Designing an antibody Fv against a bacterial DUF4280 domain-containing protein

The target is a bacterial DUF4280 domain-containing protein: MGKNNEFVIDGATIKCSMGDKSASLKVTSNFSVYIKNKRVATALDCTNVNMMPPLVTFGTCKPYKAVPPPGCLCTFIPTGPWRGTYAKKTIGGKKVLIGSSYLICPRAAGKISITKTGQ

The starting Fv, with heavy and light chains each numbered sequentially: VH: EVQLVQSGAEVKKPGASVKVSCKASGYTFTYYVIHWVRQAPGQGLEWIGGIDPLYGVAYYRRKFQGRVTMTADTSTSTVYMELSSLRSEDTAVYYCARNGDPYQPAPLYFYYWGQGTLVTVSS VL: DVQVTQSPSSLSASVGDRVTITCRSSQSITDDFGDNLLSWYLHKPGKAPQLLIYDASDRLSGVPDRFSGSGSGTDFTLTISSLQPEDFATYYCLQNLDGRYTFGQGTKVEIK

All structures and effects described here come from computation, not from experiment.

1. The first design changes heavy tyrosine 31 to methionine and heavy proline 107 to alanine. The tyrosine rests on target Ile77 and shares a backbone hydrogen bond with target Arg107, while the proline lies against target Arg83 and Ile104. The predicted effect is positive, and this becomes the working design. The methionine only grazes the target, the alanine keeps Ile104, and heavy Tyr103 now leans on target Arg83. These contacts do not readily explain the gain, and neither substitution can be credited alone.

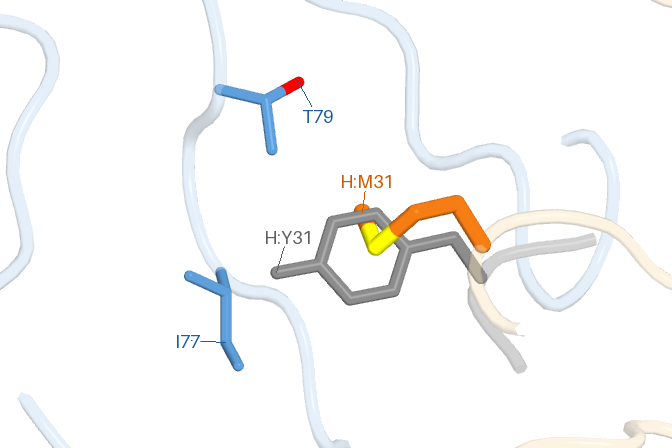
Heavy tyrosine 31 to methionine, with the old side chain gray, the new one orange, and target Ile77 and Thr79 blue. Dashes in these pictures mark polar contacts in a single prediction; the text counts only contacts that most of the models share.

2. Heavy valine 57 to isoleucine enlarges a CDR-H2 side chain that touches target Tyr64 and Val67. Predicted binding is about the same, so the working design keeps valine. Isoleucine holds both contacts and also reaches target Gly71, suggesting room for an extra methyl group but little reward for it.

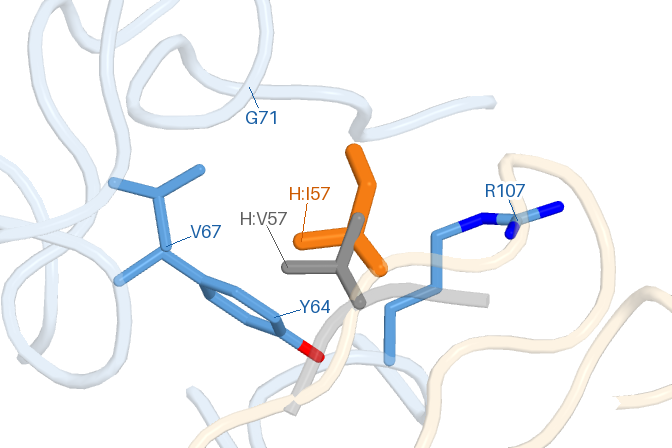
Heavy valine 57 to isoleucine, with target Tyr64, Val67 and Gly71.

3. In CDR-L1, light aspartate 31 to threonine replaces a residue that just brushes target Ser17. The design is predicted to bind worse and is set aside. Threonine finds no stable contact with the target. So small a loss explains little, though the aspartate's charge may suit the target lysines near this loop.

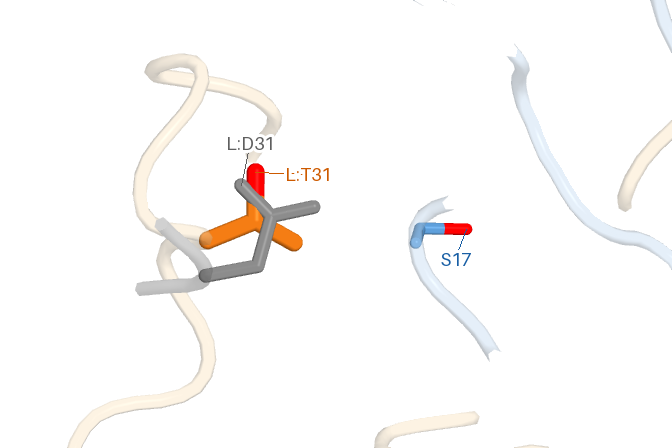
Light aspartate 31 to threonine, beside target Ser17.

4. Heavy aspartate 52 to glutamine alters a CDR-H2 residue that lies against target Arg107 and forms a salt bridge with it. The predicted effect is strongly negative, and aspartate stays. The antibody can no longer be placed reliably on the target. Glutamine is longer and neutral, so it probably gives up the charge pairing while fitting the space poorly.

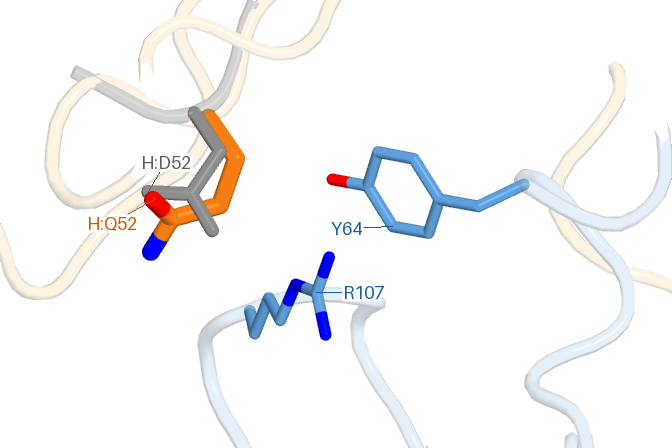
Heavy aspartate 52 to glutamine, overlaid on the working design's pose, with target Tyr64 and Arg107.

5. This design pairs heavy glutamine 104 to arginine with light phenylalanine 33 to valine. The glutamine skims target Arg83, whereas the phenylalanine spreads across target Met1, Lys15, Cys16, Ser17 and Ser113. Together they have a negative predicted effect, and neither is kept. The new arginine makes only glancing contacts, valine retains just Lys15 and Ser113, and light Asp32 loses its salt bridge to target Lys15. The thinner light-chain contact may be responsible, but the two substitutions cannot be separated.

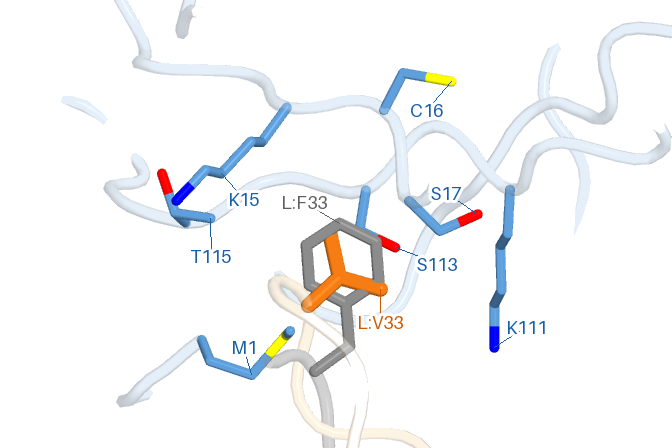
Light phenylalanine 33 to valine, with target Met1, Lys15, Cys16, Ser17 and Ser113.

6. Two CDR-H3 substitutions come together: heavy asparagine 99 to tryptophan and heavy leucine 108 to isoleucine. The asparagine hardly reaches target Ala109, and the leucine sits on target Ile104 and Ala109. The pair is predicted to bind far worse and is dropped. No dependable model of the complex emerges. Crowding by the large tryptophan is plausible, although isoleucine's different branching could also disturb the fit.

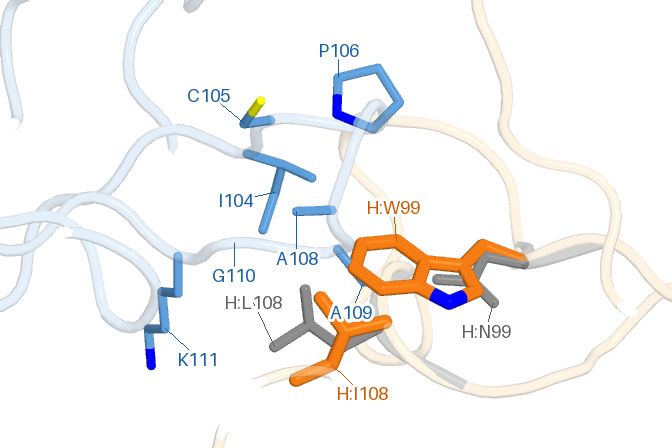
Heavy asparagine 99 to tryptophan and leucine 108 to isoleucine, overlaid on the working design's pose, with target Ile104 and Ala109.

7. Heavy valine 33 to threonine swaps a methyl for a hydroxyl where CDR-H1 meets target Arg107. The design is predicted to bind better and takes over as the working design. Threonine forms hydrogen bonds with target Tyr64 and the backbone of Arg107. The likely advantage is that it keeps valine's shape while satisfying polar groups that valine cannot.

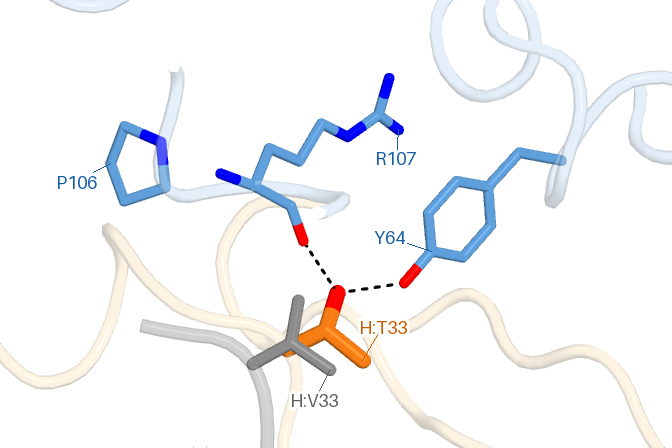
Heavy valine 33 to threonine, with target Tyr64, Pro106 and Arg107.

8. Heavy threonine 33 to isoleucine revisits that position, now hydrogen-bonded to target Tyr64 and Arg107. Here the predicted effect is strongly negative, so threonine remains. The binding arrangement becomes uncertain. Isoleucine lacks the hydroxyl and is larger than either valine or threonine, which suggests a tight site that prefers a small polar residue.

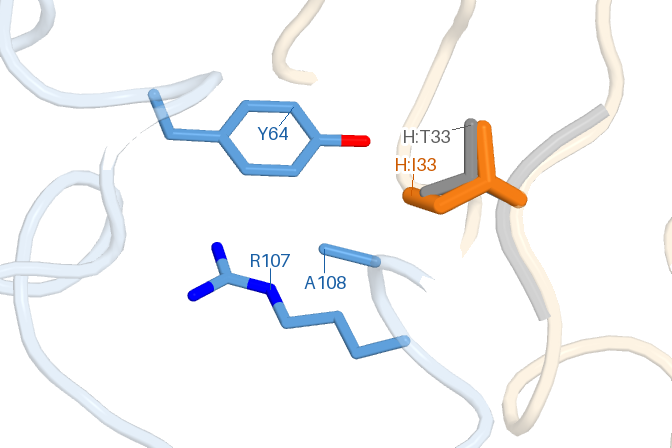
Heavy threonine 33 to isoleucine, overlaid on the working design's pose, with target Tyr64, Arg107 and Ala108.

9. Heavy tyrosine 59 to leucine replaces a CDR-H2 ring that rests against target Pro63 and Tyr64. This design is predicted to bind much worse, and the tyrosine is retained. The modelled complex is too uncertain to show new contacts. Aromatic rings stack well against proline and other rings, and leucine probably cannot supply that flat surface.

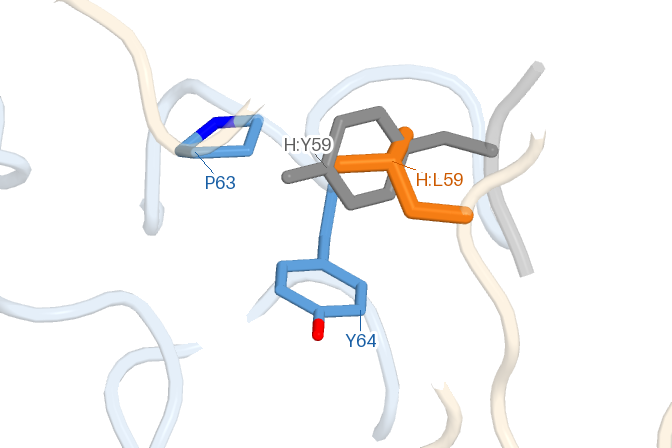
Heavy tyrosine 59 to leucine, with target Pro63 and Tyr64.

10. Next door, heavy alanine 58 to lysine changes a residue in faint contact with target Tyr64 and Val67. The predicted effect is negative, leaving the working design as it is. Lysine only brushes Val67, while heavy Met31, Asp52 and Tyr55 each lose a contact. The long side chain may shift the surrounding loops without adding anything useful.

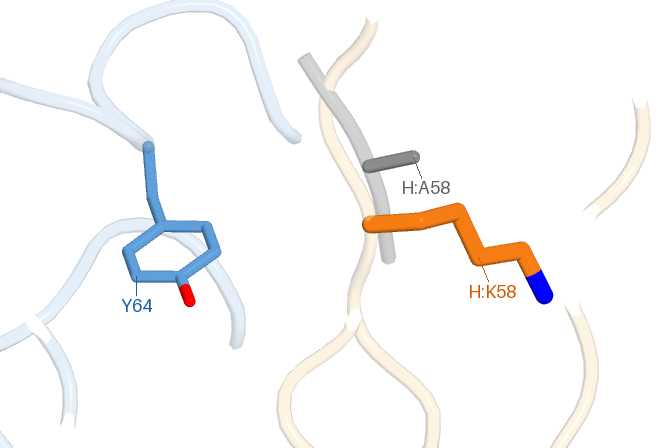
Heavy alanine 58 to lysine, beside target Tyr64.

11. Light phenylalanine 33 to aspartate puts an acid in place of the ring covering target Lys15, Cys16, Ser17 and Ser113. The predicted effect is neutral, and phenylalanine stays. Aspartate trades the broad contact for a hydrogen bond to Ser113. That bond, which valine's side chain could not offer in design 5, may compensate, so a ring does not seem essential here.

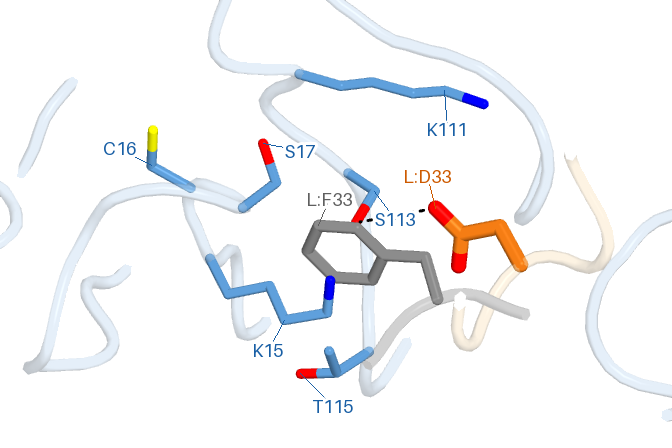
Light phenylalanine 33 to aspartate, with target Lys15, Cys16, Ser17 and Ser113.

12. Heavy tyrosine 59 to tryptophan is combined with light aspartate 98 to alanine. The tyrosine contacts target Pro63 and Tyr64, and the aspartate, in CDR-L3, forms a salt bridge with target Lys62. The combination is predicted to bind far worse and is discarded. Its position on the target is unresolved. Alanine cannot make the salt bridge and tryptophan may be too bulky, so either or both could be responsible.

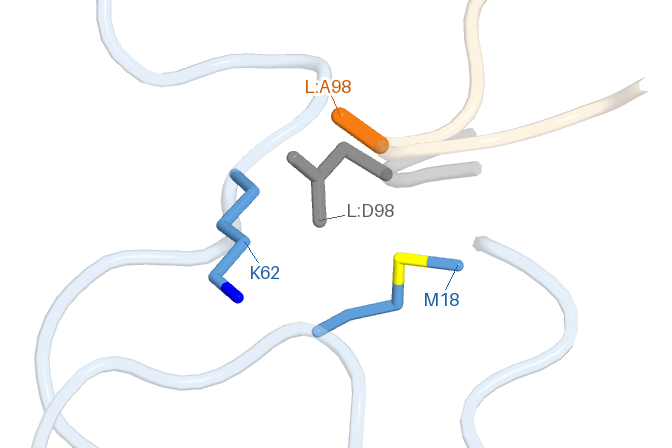
Light aspartate 98 to alanine, overlaid on the working design's pose, with target Met18 and Lys62.

13. Heavy tyrosine 55 to lysine exchanges a CDR-H2 ring lying on target Pro70 and Gly71 for a flexible, charged chain. The predicted effect is positive, and lysine joins the working design. It forms hydrogen bonds to the backbone of target Gly71 and Leu73 and runs alongside Thr75. Heavy Thr33 and Leu54 also settle against target Arg107. Exposed backbone carbonyls probably make this patch a good match for an ammonium group.

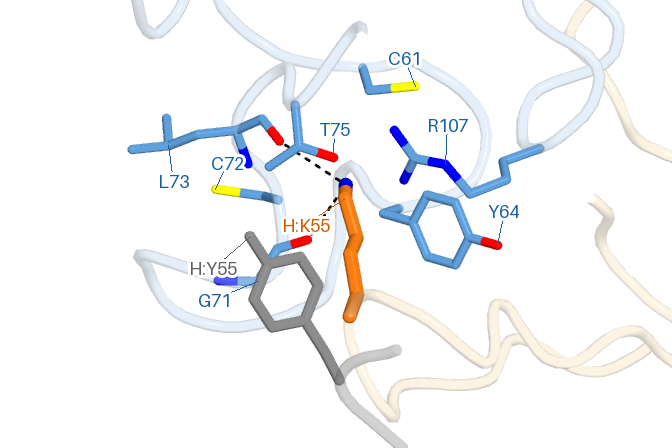
Heavy tyrosine 55 to lysine, with target Gly71, Leu73 and Thr75.

14. Heavy aspartate 52 to isoleucine comes with heavy proline 102 to histidine. The aspartate touches target Tyr64 and pairs with Arg107, while the proline sits on target Ile104 and Pro106. The design is predicted to bind worse and is not carried forward. Isoleucine touches the same residues without the salt bridge. Histidine keeps Ile104, leaves Pro106 and bonds to the backbone of target Thr79. The lost charge pair is a likely cause, consistent with design 4, though histidine's share is unknown.

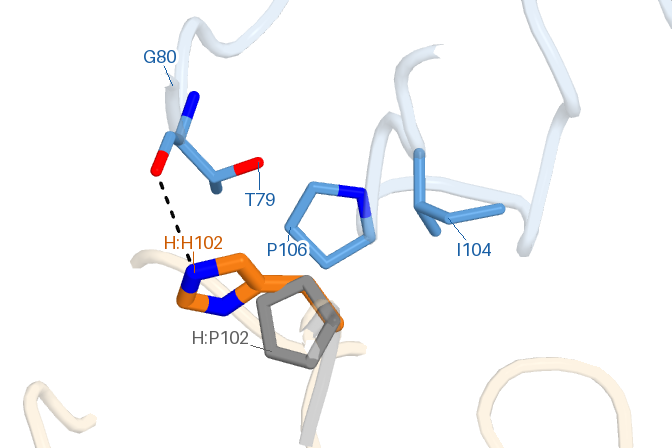
Heavy proline 102 to histidine, with target Thr79, Ile104 and Pro106.

15. Heavy aspartate 52 to serine is joined by light asparagine 96 to aspartate. The heavy aspartate is the salt-bridge partner of target Arg107, and the light asparagine only grazes target Met18. With a strongly negative predicted effect, neither substitution is adopted. There is no trustworthy structure to inspect. The new light-chain charge may contribute, but every design lacking heavy Asp52 fares worse, which again points to the salt bridge.

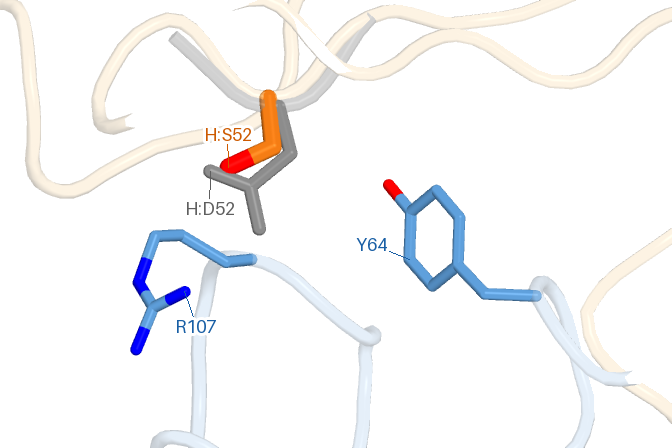
Heavy aspartate 52 to serine, overlaid on the working design's pose, with target Tyr64 and Arg107.

Design 13 is the best overall. It is predicted to bind far better than the start, and its interface is modelled with confidence. Its substitutions are all in the heavy chain: tyrosine 31 to methionine, valine 33 to threonine, tyrosine 55 to lysine and proline 107 to alanine.

Its sequence: VH: EVQLVQSGAEVKKPGASVKVSCKASGYTFTMYTIHWVRQAPGQGLEWIGGIDPLKGVAYYRRKFQGRVTMTADTSTSTVYMELSSLRSEDTAVYYCARNGDPYQPAALYFYYWGQGTLVTVSS VL: DVQVTQSPSSLSASVGDRVTITCRSSQSITDDFGDNLLSWYLHKPGKAPQLLIYDASDRLSGVPDRFSGSGSGTDFTLTISSLQPEDFATYYCLQNLDGRYTFGQGTKVEIK

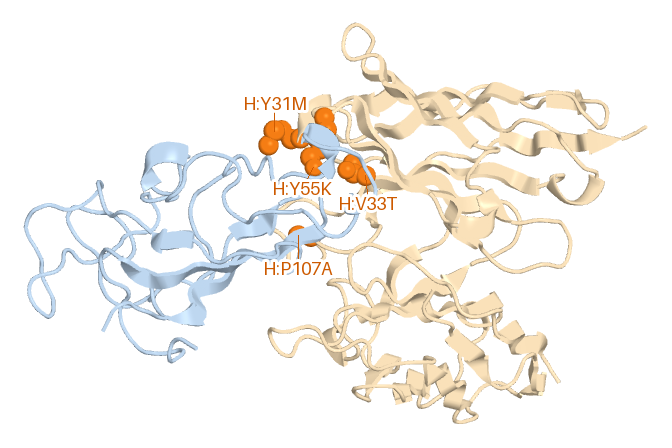
The final complex, with the target pale blue, the binder pale orange and the side chains that differ from the start as orange spheres.

Against this target, the predictions favor a close polar fit around target Arg107: aspartate at heavy 52 to pair with its charge, and a compact threonine at heavy 33 to bond with its backbone. They also favor lysine at heavy 55, reaching the backbone of target Gly71 and Leu73, and tyrosine at heavy 59, against target Pro63 and Tyr64. Heavy Met31 and Ala107 are supported only as a pair.

In the best model, nonpolar heavy Pro102, Ala107 and Leu108 surround target Ile104, and heavy Tyr103 bonds to the backbone of target Thr79 and Gly80. Light Asp35 and Asp98 pair with target Lys111 and Lys62, respectively. None of these positions is tested alone. There is some freedom at heavy 57, which accepts isoleucine, and at light 33, which accepts aspartate.

The predictions argue against removing the acid at heavy 52 or light 31, placing a larger hydrophobic residue at heavy 33, putting lysine at heavy 58, or trading the ring at heavy 59 for leucine. Tryptophan at heavy 59 or 99 also calls for caution, though each appears only alongside another substitution.